Researcher: A glycine, in a loop just past a helix, marks this site on the thiamine-binding protein from Schaalia. The binder is a nanobody, numbered sequentially rather than by an antibody scheme.

Target: MLFAFSVAPMTTPHEDGSVTEAVARAVDIVRKSGLPNETSSMFTTIEGEWDEVMPVIKAACAAVAEVSPRVSLVLKADLRPGFTGEMTAKVERLNSALEQMDQ

Starting nanobody: QVQLVESGGGSVQAGGSLRLSCAASGTTDSLATAGWFRQAPGKEREGVAALYILTGLAYYADSVKGRFTVSLDNAKNTVYLQMNSLKPEDTALYYCAARDGGSRDPLSPKGYTYWGQGTQVTVSA

Backbone model:
Amino acid sequence: MLFAFSVAPMTTPHEDGSVTEAVARAVDIVRKSGLPNETSSMFTTIEGEWDEVMPVIKAACAAVAEVSPRVSLVLKADLRPGFTGEMTAKVERLNSALEQMDQ
Amino acid sequence: QVQLVESGGGSVQAGGSLRLSCAASGTTDSLATAGWFRQAPGKEREGVAALYILTGLAYYADSVKGRFTVSLDNAKNTVYLQMNSLKPEDTALYYCAARDGGSRDPLSPKGYTYWGQGTQVTVSA
Repeated sequence: MLFAFSVAPMTTPHEDGSVTEAVARAVDIVRKSGLPNETSSMFTTIEGEWDEVMPVIKAACAAVAEVSPRVSLVLKADLRPGFTGEMTAKVERLNSALEQMDQ
Repeated sequence: QVQLVESGGGSVQAGGSLRLSCAASGTTDSLATAGWFRQAPGKEREGVAALYILTGLAYYADSVKGRFTVSLDNAKNTVYLQMNSLKPEDTALYYCAARDGGSRDPLSPKGYTYWGQGTQVTVSA
């Protein structure tokens, strides 16, 4: 299953630096999840099963909530029942290749 | 840089128990997955137990499920493997391993960056 999400603080317009810090907290949670992930300019993607990924997204939202009283979450998921998740999808092979390059 | 040090290996009789410990030191904040692996003479290294550090989700090889338990003490940066109902086929050199990247198979040794020296477990019939 693939999950794409964006989490943001609901802050005043004059706190742009606070927005960057809040997003960085969420991305750090994802990077420490142990699941395949990639962050783009608009979304963070995570690959895994529902019960593997959803706790990570919850933790990312909680990290933003530490610096903002209100948090916005946008989540899109490709739910594929019976798919093993390990698997051979081009994205997972690419993520594995990127991991080897970072070592 | 991360260093992993195993302890708790030894000899026991079948049906016995051992608890392995793996102490991590260095820059451990980035570690995402911890696992236990074993290699018996003439065999490939195989995954025994692993967990995702953030969520605590644990995975076990079918051969040890219900007998072995992996756990984490974040305060001590230590991962444990409780081994109960040991069998002679559990005899192997046991390795602690950790990684700072993402993977779909936490029981695969592929992609684990940091490895301990290993601790021997011997189970007599």

Modeller: Every structure and outcome here is computed, not measured. That glycine is the target's G34, and the nanobody's CDR3 pairs with it backbone to backbone. All mutations are in the nanobody, and each mutant is compared with the reference, the best design so far.

Researcher: Should I expect Y52T+Y59N+G102F+T113S to boost binding?

Modeller: No, expect a steep decline. In CDR2, Y52 rests on target G34 and L35, and Y59 hydrogen-bonds to target E52. Shorter replacements may not reach, while phenylalanine may crowd the loop that CDR3's G102 skims. No reliable pose emerges to confirm either idea.

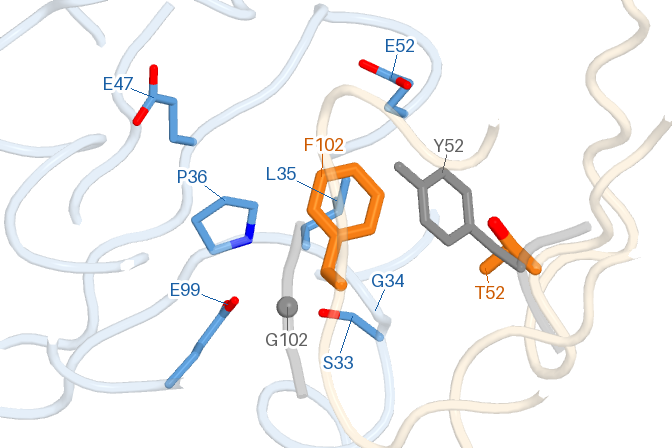
Y52T and G102F overlaid on the reference pose near target G34, L35 and E52, with old side chains gray, new ones orange and target residues blue. The close-ups each come from a single predicted structure, whose polar contacts are dashed; a bond that most other predictions lack is treated as absent in the text.

Researcher: Is A32G+T113V tolerated without loss of affinity?

Modeller: No, predicted affinity falls sharply, and the placement becomes uncertain. CDR1's A32 leans on target K32, while T113 has no lasting contact. Glycine removes a methyl and may loosen CDR1.

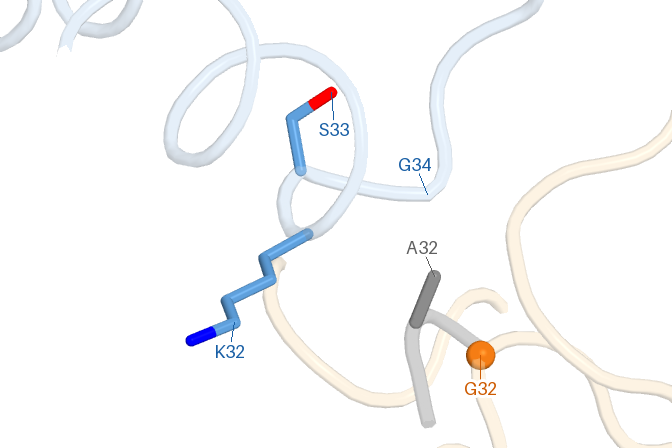
A32G beside target K32, S33 and G34.

Researcher: Is G102Y+D105W harmful or helpful to the complex?

Modeller: Very harmful in the model, which finds no dependable pose. G102 only grazes target G34, L35 and P36, and D105 has no steady partner. Two large rings may distort CDR3.

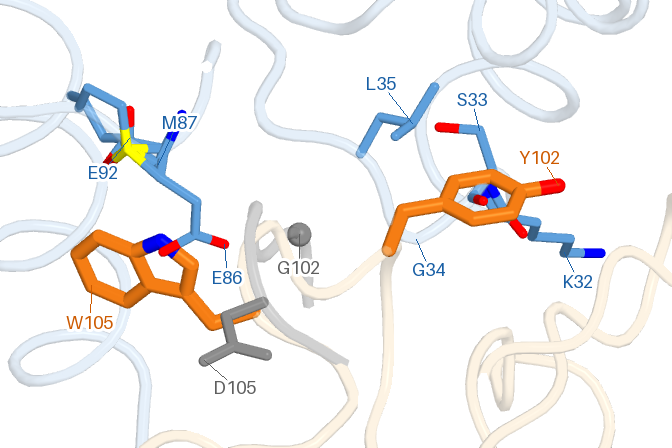
G102Y and D105W overlaid on the reference pose near target G34, L35 and E86.

Researcher: Would A32G+D105I+L107P+T113V strengthen binding?

Modeller: No, a large drop is predicted, again without a settled pose. Only A32 has a steady target contact to lose, and the CDR3 additions fail to rescue A32G+T113V.

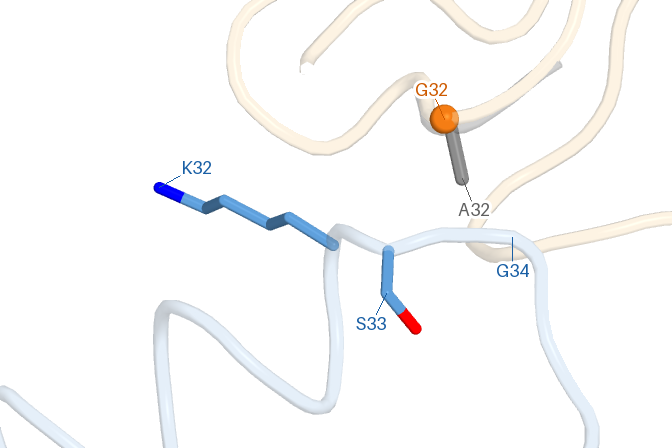
A32G overlaid on the reference pose by target K32 and S33.

Researcher: Does affinity survive S30Y+Y52H+G102R+T113A?

Modeller: No, much is predicted to be lost. S30 and G102 only brush the target, and both become bulky, while histidine alters the ring against target G34 and L35. With no credible pose, the cause stays open.

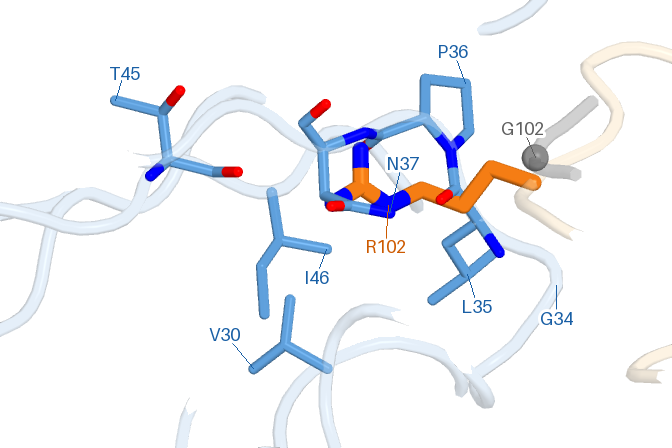
G102R overlaid on the reference pose near target G34, L35 and P36.

Researcher: Does L54F+G102A hurt or help?

Modeller: It hurts badly in the prediction, leaving no convincing pose. CDR2's L54 nestles among target I29, S33 and V56, where a ring may fit poorly. Even a methyl at 102 could disturb CDR3.

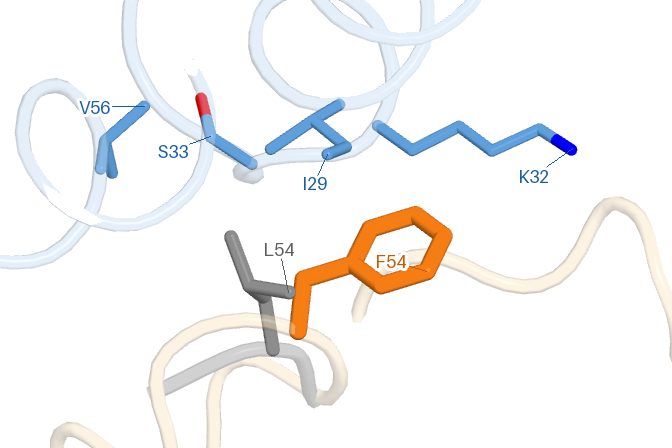
L54F among target I29, S33 and V56.

Researcher: Should I expect a boost from L57I+S103T+D105L+G111E?

Modeller: No, expect a decline. I57 still lies against target E52, T103 keeps the backbone hydrogen bond to target G34, and the other two stay out of steady contact. The contacts don't explain the loss.

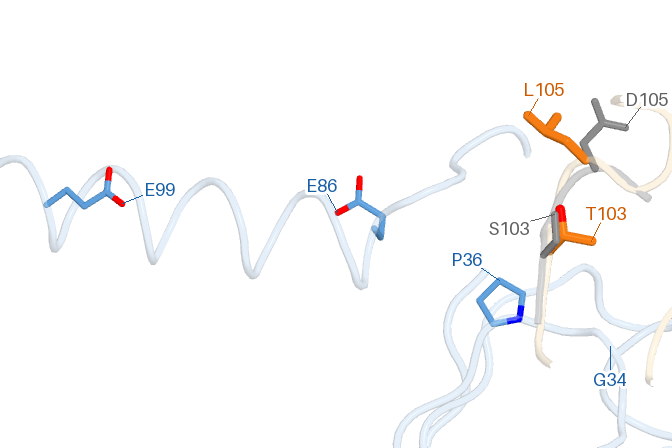
S103T and D105L near target G34 and P36.

Researcher: Is A32D+Y59F+G102Y+D105Y tolerated?

Modeller: No, computed affinity plunges and no pose is trustworthy. Phenylalanine lacks the hydroxyl Y59 offers target E52, aspartate puts charge into the small contact with target K32, and CDR3 gains two rings. Any could contribute.

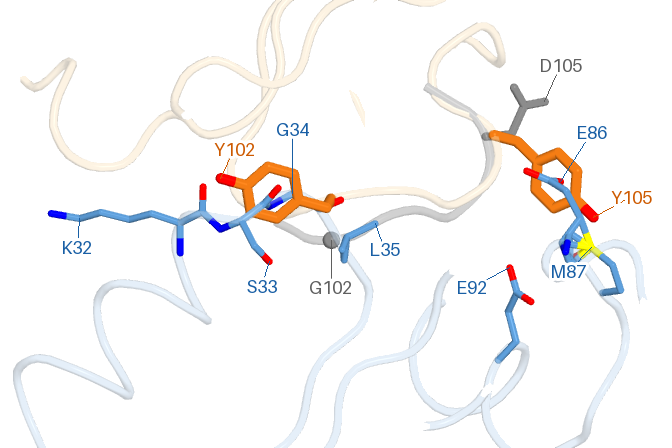
G102Y and D105Y overlaid on the reference pose near target G34, L35 and E86.

Researcher: Is Y52R+R99G+R104T+G111S harmful or helpful?

Modeller: Neither; it is predicted to be roughly neutral. T104 keeps R104's contact with target P36 but loses target E47, G48 and the salt bridge to E52. The nanobody's new R52 forms that bridge instead, hydrogen-bonds to target G34's backbone and touches L35, which plausibly compensates. Elsewhere, nanobody T55 gains target P55, and A32 leaves target K32.

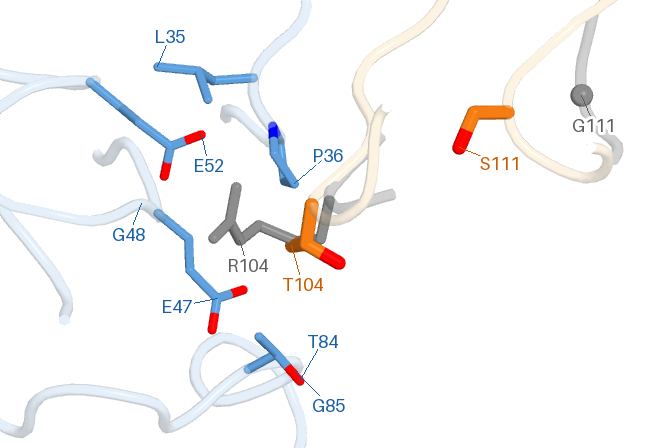
R104T and G111S, with target P36, E47 and E52.

Researcher: Is a boost likely from L54G+R104N?

Modeller: No, a decline is likely. G54 trades leucine's packing for a backbone hydrogen bond to target K32. N104 touches target P36 and T84 and bonds to E47's backbone, and nanobody Y52 gains target S33. These apparently cannot repay the lost hydrophobic contact and salt bridge.

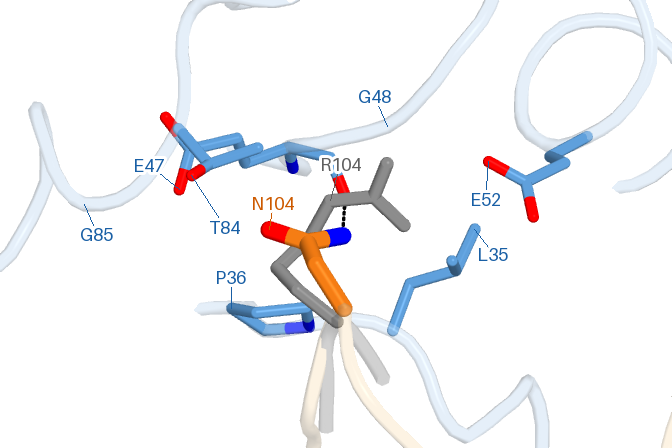
R104N near target P36, E47, E52 and T84.

Researcher: Can L57G+Y59W be made without losing affinity?

Modeller: No, the predicted loss is large, and the pose unresolved. Both original residues lie against target E52. Glycine removes one side chain, and tryptophan may not reproduce the other's hydrogen bond.

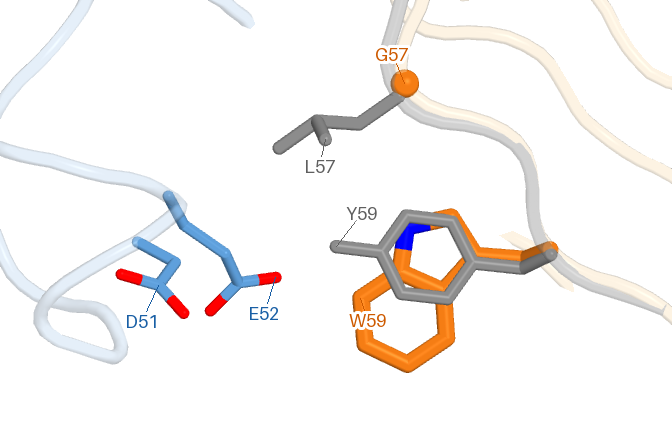
L57G and Y59W overlaid on the reference pose by target D51 and E52.

Researcher: Does L54F+G111S harm or help?

Modeller: The model calls it harmful. F54 keeps target I29 and reaches A59 but loses S33 and V56, while S111 has no steady contact. Leucine seems the better shape. The drop is milder than with L54F+G102A, casting suspicion on G102A.

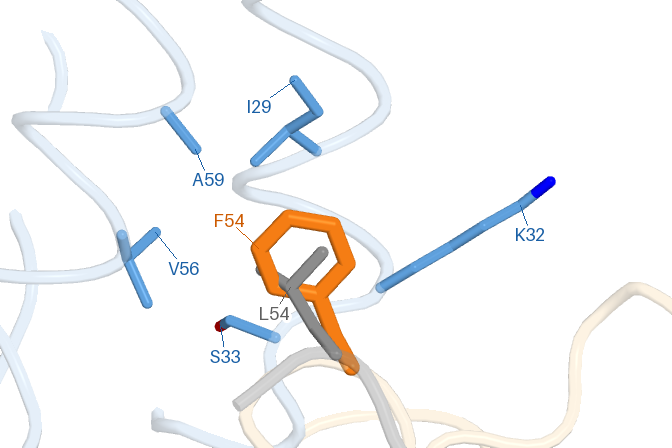
L54F near target I29, S33, V56 and A59.

Researcher: Should I expect A32S+Y52L to boost binding?

Modeller: Yes, a boost is likely, and this mutant becomes the reference. S32 still meets target K32, and L52 still covers target G34 and L35, though R104 loses target G48. Leucine may fit that loop more neatly, but the contacts show no clear gain, and neither mutation is isolated.

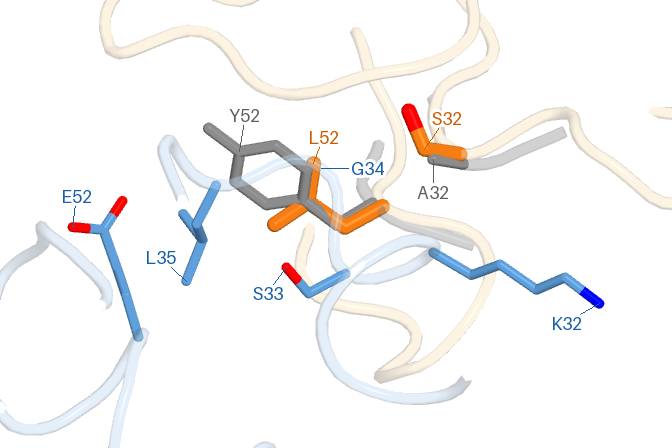
Y52L and A32S against target K32, G34 and L35.

Researcher: Is S32G+G102T+S103A+R104L tolerated?

Modeller: No, predicted affinity drops steeply, with no firm pose. The side chain facing target K32 disappears, and three consecutive CDR3 residues along target G34 to P36 change. Losing both glycine's flexibility and arginine's charge may be costly.

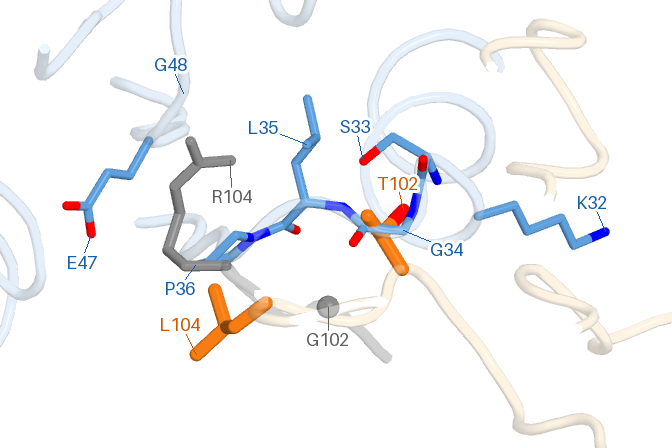
R104L and G102T overlaid on the reference pose near target G34, P36 and E47.

Researcher: Is T33V+L57I+D105E+P106L harmful or helpful?

Modeller: Helpful, by prediction, so all four carry into the new reference. I57 keeps leucine's contact with target E52, V33 grazes target G34 as threonine did, L106 newly brushes it, and E105 has no steady partner. Such small differences leave the gain unexplained, and L57I also appeared in a weaker mutant.

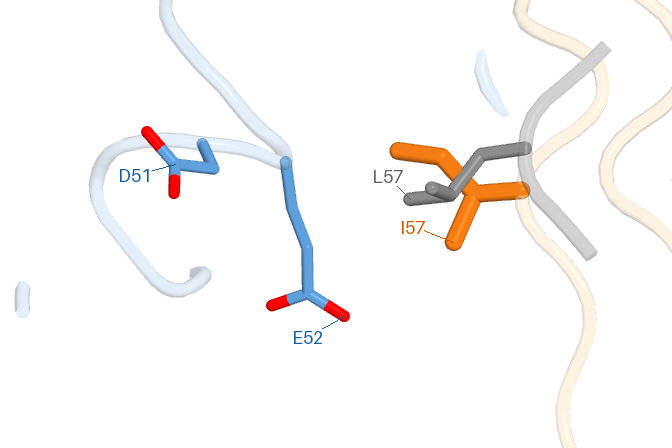
L57I beside target D51 and E52.

Researcher: Would L54M+I57R improve binding?

Modeller: No, expect a large decline. R57 adds a salt bridge to target E52 and touches D51, while M54 keeps target I29 and S33 but exchanges V56 for K32. Losing V56 may matter, and an extra salt bridge evidently guarantees nothing.

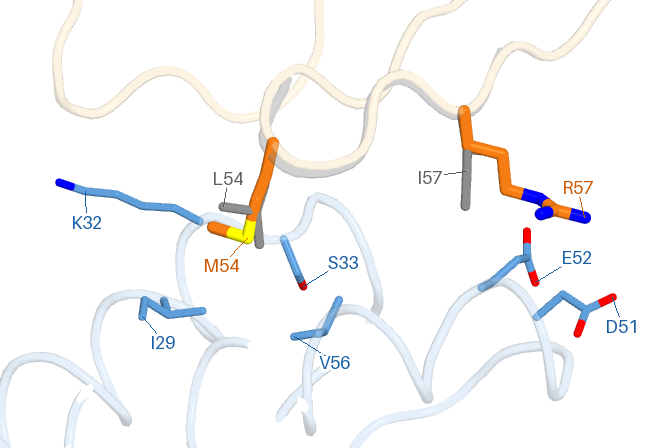
L54M and I57R near target I29, K32, D51, E52 and V56.

Researcher: Does affinity hold with D29N+S32D+L54Q+R104P?

Modeller: No, it falls heavily in the model, and the pose is doubtful. D29's backbone hydrogen-bonds to target K32, which S32 also touches. Glutamine brings polarity to the patch around target I29 and V56, and proline cannot bridge to target E52, so several explanations compete.

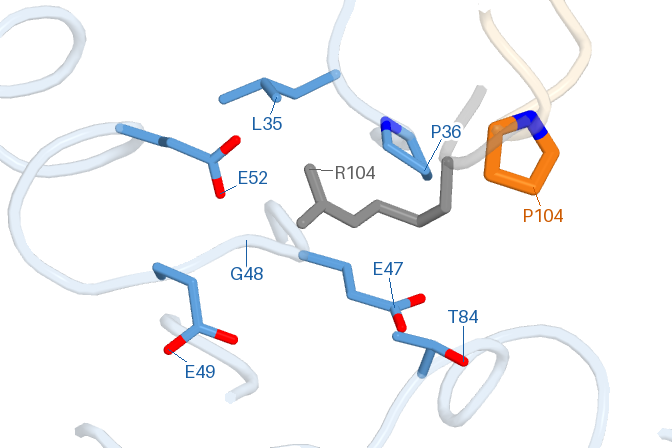
R104P overlaid on the reference pose near target P36, E47 and E52.

Researcher: Is S32L+S103I damaging or beneficial?

Modeller: Severely damaging, as computed, and the nanobody shifts. I103 bonds to target S33's backbone instead of G34's and presses on target S33, L35, E52 and V56, while L32 hardly reaches target K32. Nanobody T55 and I57 gain contacts, but D29 loses its hydrogen bond and L52 leaves the loop. The added bulk probably forces a poorer alignment.

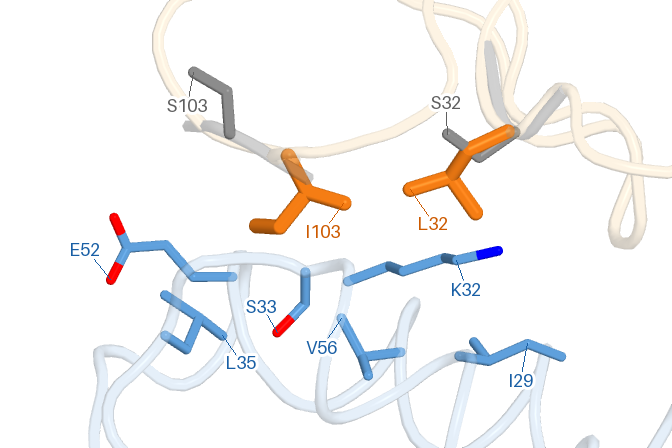
S103I and S32L near target K32, S33, L35 and V56, with the old binder overlaid on the new pose.

Researcher: Should I expect S32R+Y59H to boost binding?

Modeller: No, a steep decline is predicted, without a reliable pose. Arginine beside target K32 may bring crowding and repulsion, and histidine may fall short of Y59's hydrogen bond to target E52.

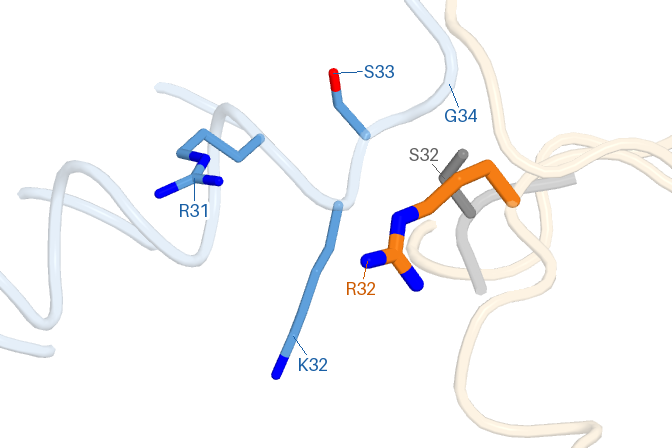
S32R beside target R31 and K32.

Researcher: Which design comes out best?

Modeller: The one carrying A32S+T33V+Y52L+L57I+D105E+P106L. Its predicted binding is far better than the start's, with moderate confidence in the interface.

Final nanobody: QVQLVESGGGSVQAGGSLRLSCAASGTTDSLSVAGWFRQAPGKEREGVAALLILTGIAYYADSVKGRFTVSLDNAKNTVYLQMNSLKPEDTALYYCAARDGGSRELLSPKGYTYWGQGTQVTVSA

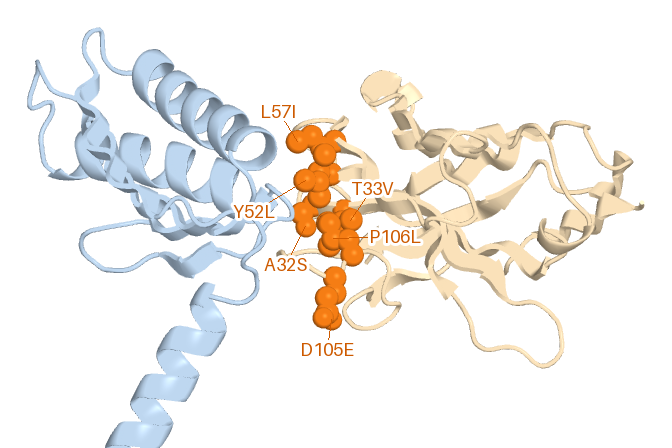
The final complex, with the target pale blue, the nanobody pale orange and changed side chains as orange spheres.

Researcher: What does this target want from a binder?

Modeller: The predictions favor close coverage of its G34 loop, with leucine at nanobody position 52 and serine at 103 pairing backbone to backbone. The target's I29, S33 and V56 patch prefers leucine at 54. Target E52 suits an aliphatic residue at 57, tyrosine's hydroxyl at 59 and a salt bridge from R104, which also covers target P36. Target K32 suits D29's backbone and a small alanine or serine at 32.

They disfavor replacing G102, Y59 or L54, putting glycine, bulk or charge at 32, and enlarging 103. Since the mutations always come in groups, each of these preferences is an inference.